A nanobody against a helical face of a HEPN domain protein

A methionine on one of the target's helices sits at the centre of this site, with nonpolar side chains around it and charged ones at the rim. The target is a HEPN domain-containing protein from the Microgenomates group, and the binder is a 115-residue nanobody. All structures and outcomes here are model predictions, untested at the bench.

Target sequence: MNTYISLSSLAMDLDRVSLGLYRKSYKMADRFTQEALKRKKEIDTRKVKPYVAKLLDDMERSLQSRDYVRKAEDALMYSTLFQNAALKSK

Starting nanobody: EVQLVESGGGLVQAGESLRLSCAASGSSLSNRAVGWYRQPPGKQREGVAAIMTTGVLIYAESVKGRFAISKANAKNTVYLQMNSLRPEDTAVYYCKVIKNGQHYWGQGTQVTVSS

Here is the predicted structure of the unmutated complex.
């Protein structure tokens, strides 16, 4: 899976995590949290800049938060950062 | 509705510094994720710096060590201190805040760095 597709899909997973949390659809939020973590594991860190690798680690840590409002806000911010990184990887 | 107003842009020479401000109204910036983005001429918008709700600071590789993001909650304002400016830092700079699942962007402030 190429880097653009992987990072863009991760951004979409994070949007859905945030949406699930804001709507109190916690089953949805949990599902897309797991999808985001699975996609992080699939990204070849040798093919991304160090900045992106650090974003992936920071994002994973943020998804462990028990503060759902903060988790939802951070997920949207990471989504934007990953979408920007995806566009630059073309 | 959250409103964001950027200021502090302008024309400077390479090596100089600028401080951008982003004043927020309609919501407190306390415990909110905030960030600075830029759009260089003819290029796509890119992330520059962010403060996450956890306090984690994020910097793009190209600005790390030169730029510093900060937040003054008492003034409901986010800053971007830009040191050692280079011509490639030329862009329209935008701040962003997320509230209740919505993205709020400022109108942008032009930064032009001449050699």
């Amino acid at each position: 899976m190429n880097t653009y597709i992987s990072l863009s899909s991760l951004a979409m997973d994070l949007d859905r995590v945030s949406l699930g949390l804001y709507r109190k659809s916690y089953k949805m939020a949990d599902r897309f949290t797991q999808e985001a973590l699975k996609r992080k594991k699939e990204i070849d860190t040798r093919k991304v800049k160090p900045y992106v690798a650090k974003l992936l680690d920071d994002m994973e840590r943020s998804l462990q938060s028990r503060d759902y409002v903060r988790k939802a806000e951070d997920a949207l911010m990471y989504s934007t950062l990953f979408q920007n990184a995806a566009l630059k990887s073309k | 509705e959250v409103q964001l107003v950027e200021s502090g842009g302008g024309l400077v020479q390479a090596g100089e510094s600028l401080r951008l401000s982003c004043a927020a109204s309609g919501s407190s910036l306390s415990n909110r994720a905030v960030g600075w983005y830029r759009q260089p001429p003819g290029k796509q918008r890119e992330g520059v710096a962010a403060i996450m709700t956890t306090g984690v600071l994020i910097y793009a590789e190209s600005v790390k060590g030169r730029f510093a993001i900060s937040k003054a909650n008492a003034k409901n304002t986010v800053y971007l201190q830009m040191n050692s400016l280079r011509p490639e830092d030329t862009a329209v700079y935008y701040c962003k805040v997320i509230k209740n699942g919505q993205h709020y962007w400022g109108q942008g402030t032009q930064v032009t760095v001449s050699s």

Numbering runs sequentially along each chain, without an antibody scheme. At the outset, binder Ala33, Tyr37, Met52, Lys96 and Ile98 surround that methionine, the target's Met77. CDR1 and CDR2 make polar contacts with target Arg70, Glu73 and Asp74, while CDR3 reaches target Tyr22. Each design edits the parent sequence, meaning the best nanobody so far.

1. Thr54 to Ser, Val56 to Leu, Asn100 to Gly and Gln102 to Arg together make no predicted difference. In CDR2, the longer Leu56 reaches the target's Asp58, and binder Ile58 picks up target Tyr78. The other edited positions have little or no contact before or after, and the parent sequence stays.

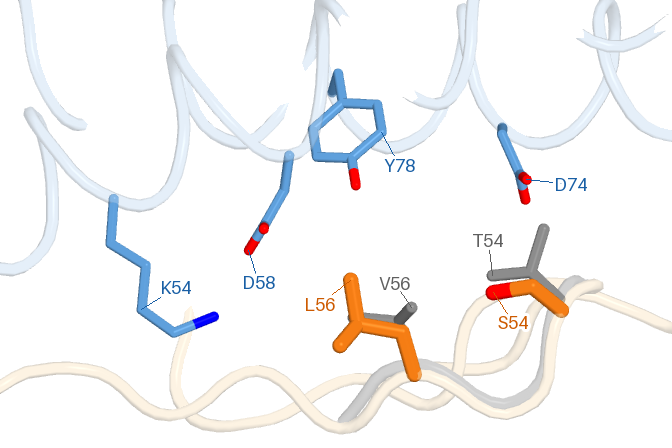
Val56 to Leu and Thr54 to Ser near target Asp58 and Asp74, with old side chains gray, new ones orange and target residues blue. In every panel, a dashed line is a polar contact in that particular model; the text follows the consensus of the predictions, so the two can differ.

2. Val56 to Leu alone brings no predicted change from the parent sequence. It reproduces the added contacts with target Asp58 and Tyr78. A hydrocarbon side chain offers little to a carboxylate, which may be why the extra reach earns nothing.

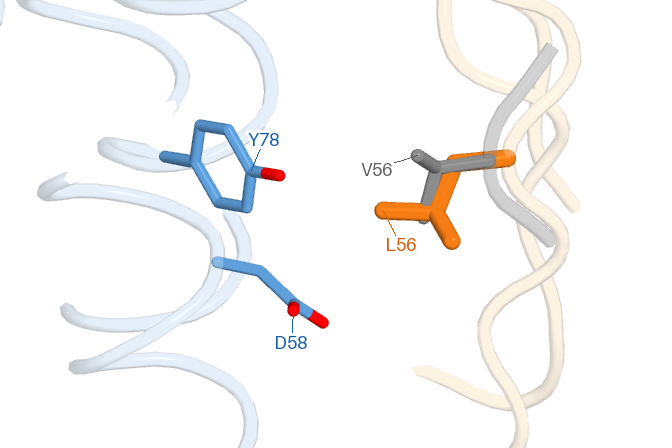
Val56 to Leu with target Asp58 and Tyr78.

3. Ile58 to Asn, in CDR2, is expected to leave the binder on par with the parent sequence. Asparagine still lies against target Leu55, while binder Val56 meets target Asp58, the Leu57 backbone hydrogen-bonds to target Lys54, and binder Glu61 touches target Tyr51. These gains may offset the loss of a nonpolar partner for the target's leucine.

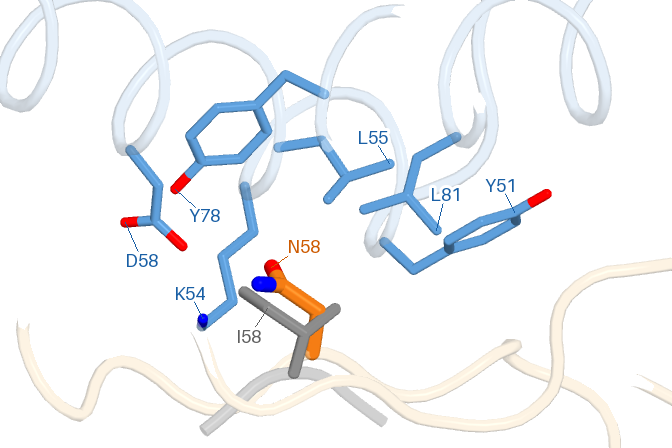
Ile58 to Asn among target Tyr51, Lys54, Leu55 and Asp58.

4. With Asn31 to Tyr, Arg32 to Lys, Ile58 to Gly and Tyr59 to Leu, predicted binding is far worse. The model cannot settle on a placement for the nanobody. In the parent sequence, Asn31 hydrogen-bonds to target Arg70, Arg32 pairs with target Glu73 and Ile58 covers target Leu55, so several contacts are put at risk together and no single edit can be blamed.

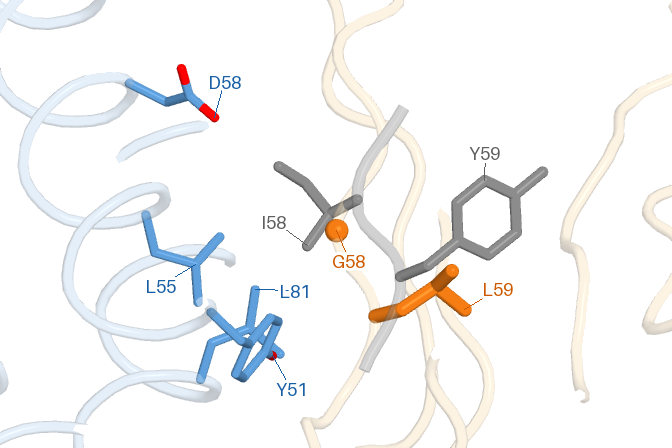
Ile58 to Gly and Tyr59 to Leu near target Tyr51 and Leu55.

5. Introducing Gly35 to Gln, Tyr59 to His, Ile98 to Val and Gly101 to Thr loosens the modelled grip. Gln35 brings a polar amide against target Met77, and the shorter Val98 no longer reaches target Glu73. Thr101 rests on target Tyr22 but lacks glycine's backbone hydrogen bond to it, and the binder's Ala33 loses its backbone bond to target Glu73. The cost cannot be divided among the edits.

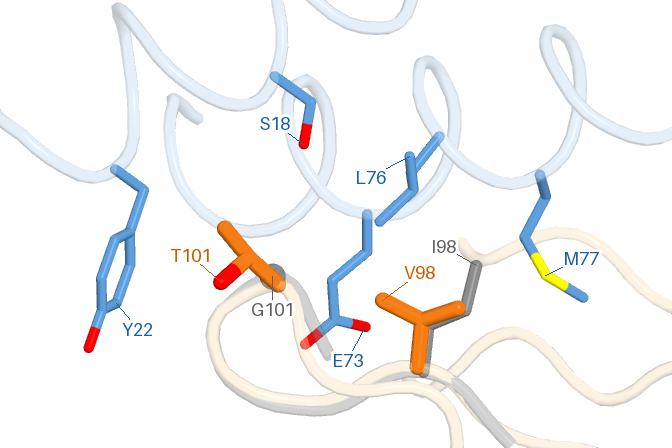
Ile98 to Val and Gly101 to Thr with target Tyr22, Glu73, Leu76 and Met77.

6. Lys96 to Met, at the base of CDR3, is predicted to be better and becomes the parent sequence. Lysine lay against target Met77 and hydrogen-bonded to target Thr80. Methionine packs against both, and binder His103 now supplies a hydrogen bond to that threonine. The likely benefit is removing a charge from a largely nonpolar patch while keeping a long, flexible side chain there.

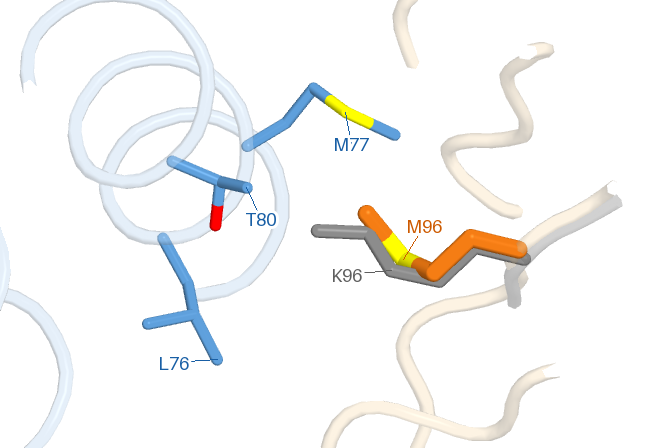
Lys96 to Met beside target Leu76, Met77 and Thr80.

7. Arg32 to Ser, Ala33 to Arg, Val56 to Leu and Leu57 to Phe give a large predicted regression. No reliable complex emerges. Leu56 was harmless earlier, so suspicion falls mainly on CDR1, where serine cannot keep the salt bridge to target Glu73 and arginine replaces a small residue sitting against target Met77.

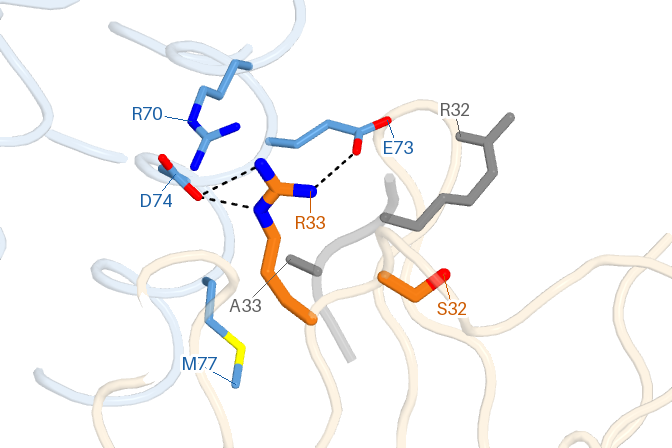
Ala33 to Arg and Arg32 to Ser near target Glu73, Asp74 and Met77.

8. Gly101 to His, in CDR3, is expected to make the binder superior to the parent sequence, and it is carried forward. Glycine at this stage only grazes target Tyr22 and Leu76. Histidine lies against both, reaches target Leu19, and hydrogen-bonds to target Asp15 and Ser18. An imidazole offers a flat face and polar nitrogens, which plausibly suits this mixed pocket between helices.

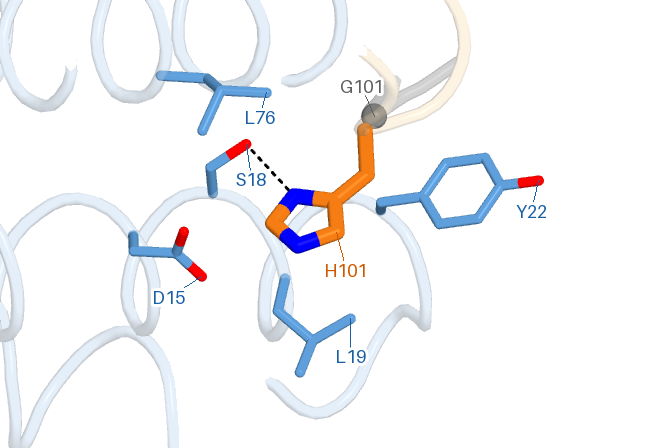
Gly101 to His among target Asp15, Ser18, Leu19, Tyr22 and Leu76.

9. With Arg32 to Asn, Thr53 to Asn, Tyr59 to Pro and Asn100 to Leu, the modelled interface binds far worse. The salt bridge from position 32 to target Glu73 becomes a neutral hydrogen bond. Asn53 keeps hydrogen bonds to target Asp74 but loses threonine's packing on it and on Glu73. Leu100 draws away from target Tyr22, and binder His101 loses its bond to target Ser18. New polar contacts appear, yet apparently fail to make up for the poorer fit.

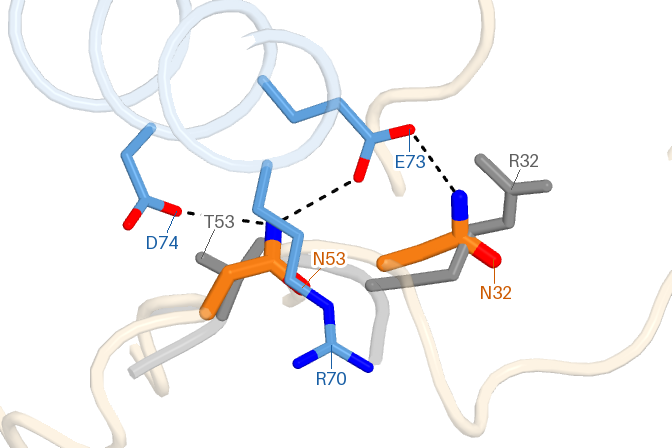
Thr53 to Asn and Arg32 to Asn with target Arg70, Glu73 and Asp74.

10. Shortening Ile98 to Val leaves the predicted grip unchanged. Valine here touches the same target residues, Glu73, Leu76 and Met77, so either branched nonpolar side chain seems adequate. That makes it a less likely culprit in design 5.

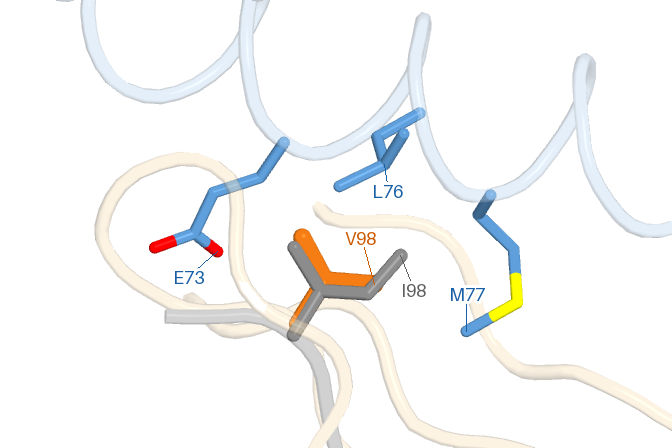
Ile98 to Val against target Glu73, Leu76 and Met77.

11. Gln102 to Arg makes no predicted difference. Both side chains merely brush target Leu76, so the added charge has no evident partner, and the parent sequence keeps glutamine.

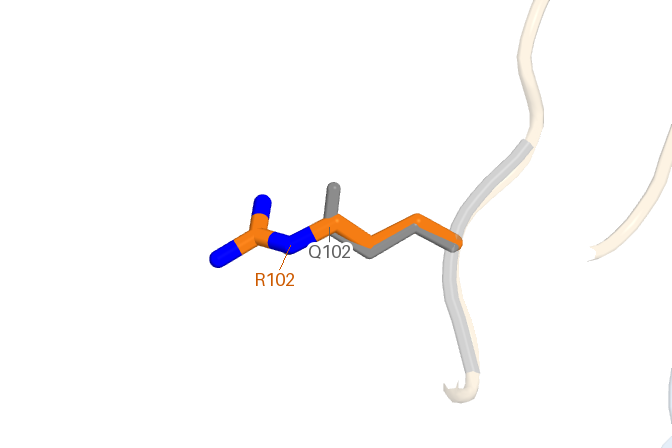
Gln102 to Arg, with no target residue close enough to be drawn.

12. Ala50 to Phe, in CDR2, is a predicted step down from the parent sequence. The ring keeps alanine's contact with target Met77 and adds Leu81, but the binder's framework Tyr37 loses target Met77, Leu81 and Asn84. The phenylalanine appears to compete with a neighbour that already covers this surface.

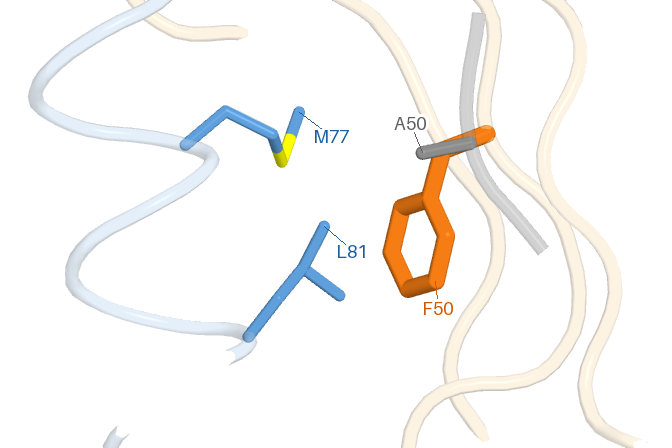
Ala50 to Phe against target Met77 and Leu81.

13. Ala33 to Gly, in CDR1, should leave predicted binding on par with the parent sequence. Glycine gives up the backbone hydrogen bond to target Glu73 and most of the packing on Glu73 and Met77, while binder Tyr37 also slips off that methionine. The contacts do not explain why this costs so little. Alanine is retained.

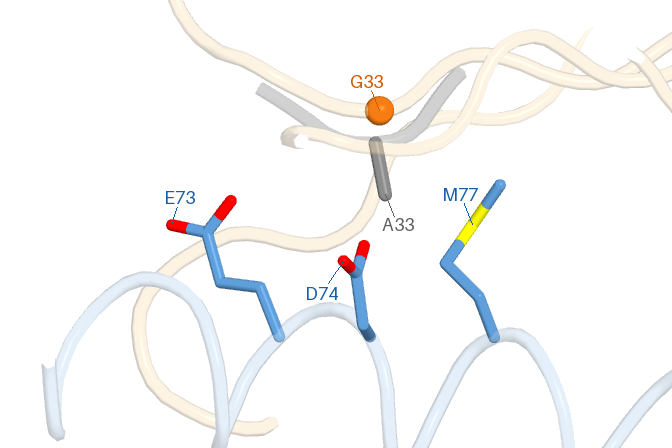
Ala33 to Gly near target Glu73, Asp74 and Met77.

14. With Asn31 to Arg, Ala33 to Ser, Thr53 to His and Ile98 to Glu, predicted binding is far worse. Arg31 forms a salt bridge with target Asp67, but both it and binder Arg32 now sit near the like charge of target Arg70. Ser33 and His53 hydrogen-bond to target Asp74 while giving up packing. Glu98 hydrogen-bonds to target Thr80 but places a carboxylate against target Leu76 and Met77. Repulsion and charge burial are both plausible costs.

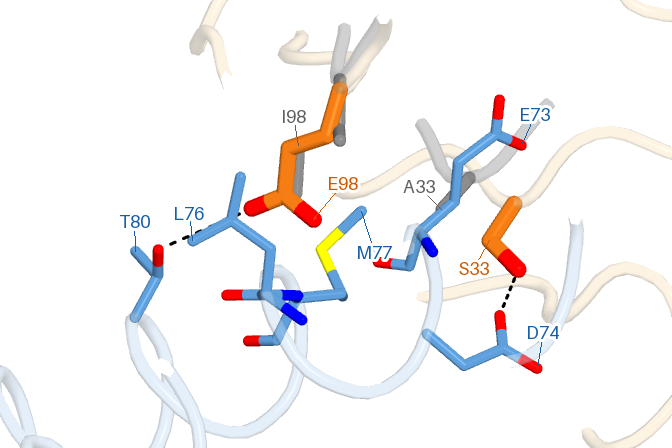
Ile98 to Glu and Ala33 to Ser with target Asp74, Leu76, Met77 and Thr80.

15. Asn100 to Asp, in CDR3, leaves the modelled grip as it is. The similarly shaped side chains both rest on target Tyr22, and the contact seems indifferent to the added charge.

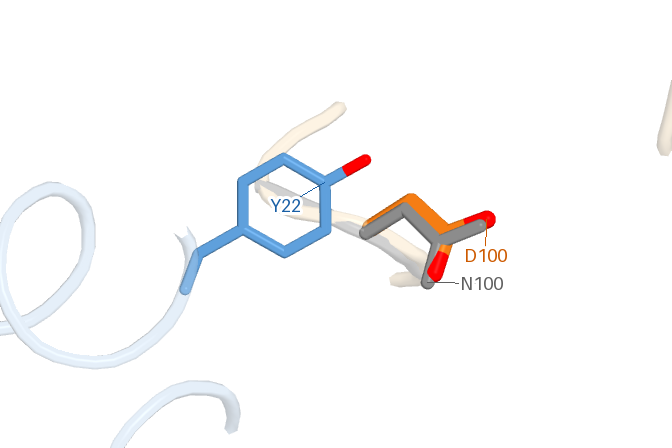
Asn100 to Asp beside target Tyr22.

16. Ala33 to Arg on its own is predicted to be far worse. The model finds no dependable binding arrangement, so this edit could by itself account for design 7. Although the target's acidic Glu73 and Asp74 are nearby, alanine sits close against the helix, and there is probably no room for arginine.

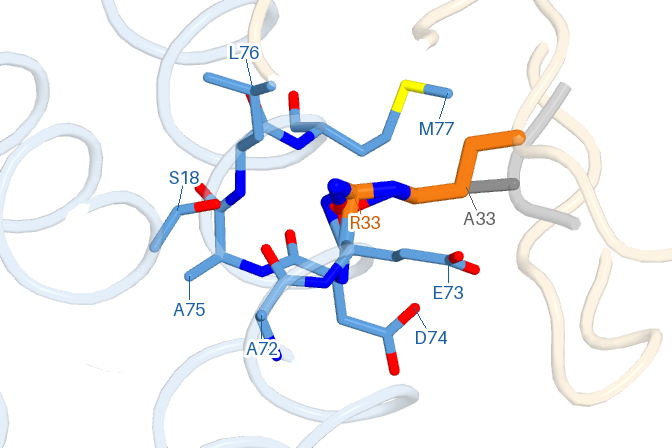
Ala33 to Arg with target Glu73, Asp74, Leu76 and Met77.

17. Asn31 to Ser, Ala50 to Leu, Ile98 to Val and His101 to Ile mark a large predicted regression. Ile101 retains target Leu19 and Tyr22 but cannot form histidine's hydrogen bonds to target Asp15 and Ser18. Ser31 loses the bond to target Arg70, and Val98 leaves target Leu76. Leu50 reaches target Leu81 while binder Tyr37 loses target Met77, echoing design 12. Positions 101 and 50 are the likeliest causes, given their earlier single edits.

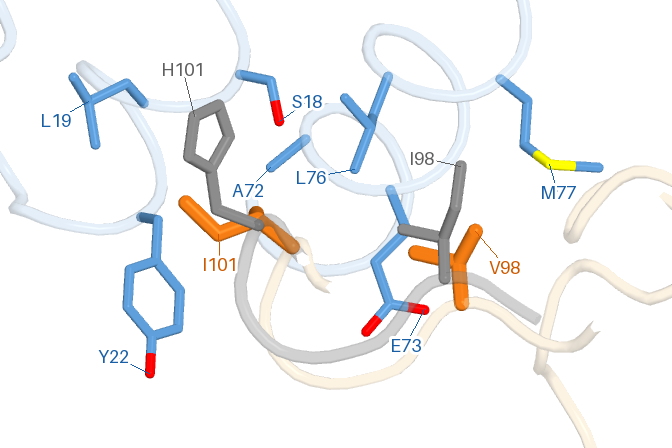
His101 to Ile and Ile98 to Val among target Ser18, Leu19, Tyr22, Leu76 and Met77.

18. Arg32 to Tyr, Ala33 to Pro, Lys99 to Arg and Asn100 to Met are expected to make the binder superior to the parent sequence, and all are kept. Tyr32 packs against target Glu73 in place of the salt bridge. Pro33 loses the backbone hydrogen bond but stays against target Glu73 and Met77, and may stiffen CDR1. Met100 keeps target Tyr22 and adds a backbone hydrogen bond to target Glu73, which Arg99 hardly touches. The gain belongs to the set, though it shows that the salt bridge is dispensable here.

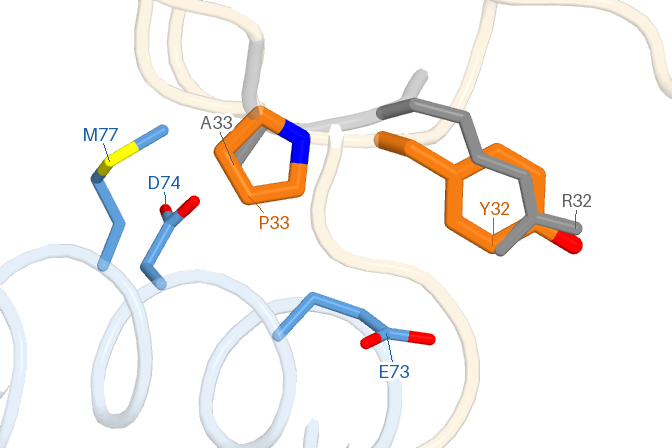
Ala33 to Pro and Arg32 to Tyr with target Glu73, Asp74 and Met77.

This last design is the best overall, with a confidently modelled interface and far better predicted binding than the start. It carries Tyr32, Pro33, Met96, Arg99, Met100 and His101.

Final nanobody: EVQLVESGGGLVQAGESLRLSCAASGSSLSNYPVGWYRQPPGKQREGVAAIMTTGVLIYAESVKGRFAISKANAKNTVYLQMNSLRPEDTAVYYCMVIRMHQHYWGQGTQVTVSS

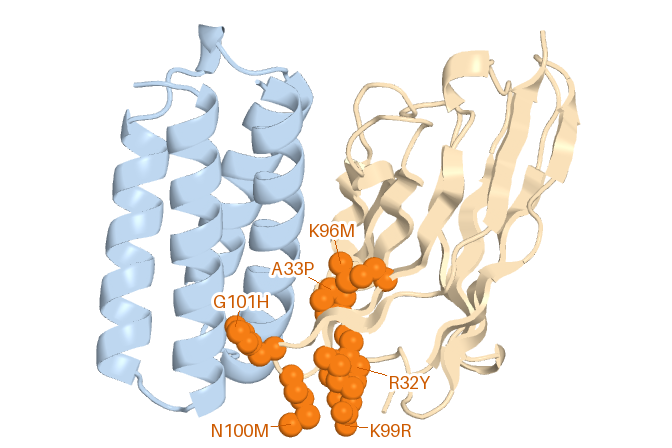
The final complex, with the target pale blue, the binder pale orange and side chains that differ from the start as orange spheres.

The predictions favor a close, uncharged cover over the target's Leu76, Met77, Thr80 and Leu81. On the binder, that means methionine at 96, isoleucine or valine at 98, and a small residue at 50 that leaves room for Tyr37. Position 33 should be compact, with alanine, glycine and proline all accommodated. Histidine is favored at 101, where it can both pack and hydrogen-bond in the pocket formed by target Asp15, Ser18, Leu19 and Tyr22.

Around this core, the best model keeps binder Met52 on target Met77 and Tyr78, Thr53 hydrogen-bonded to target Asp74, His103 bonded to target Thr80, and Glu46 paired with target Lys88. Of these, only Thr53 was varied, always alongside other edits. The edits tried singly at binder positions 56, 58, 100 and 102 make little predicted difference.

The clearest things to avoid are arginine at 33 and bulk at 50. Evidence from combined edits also argues against a carboxylate at 98 and extra positive charge beside the target's Arg70. Added contacts alone do not ensure better predicted binding, particularly when they displace packing that is already there.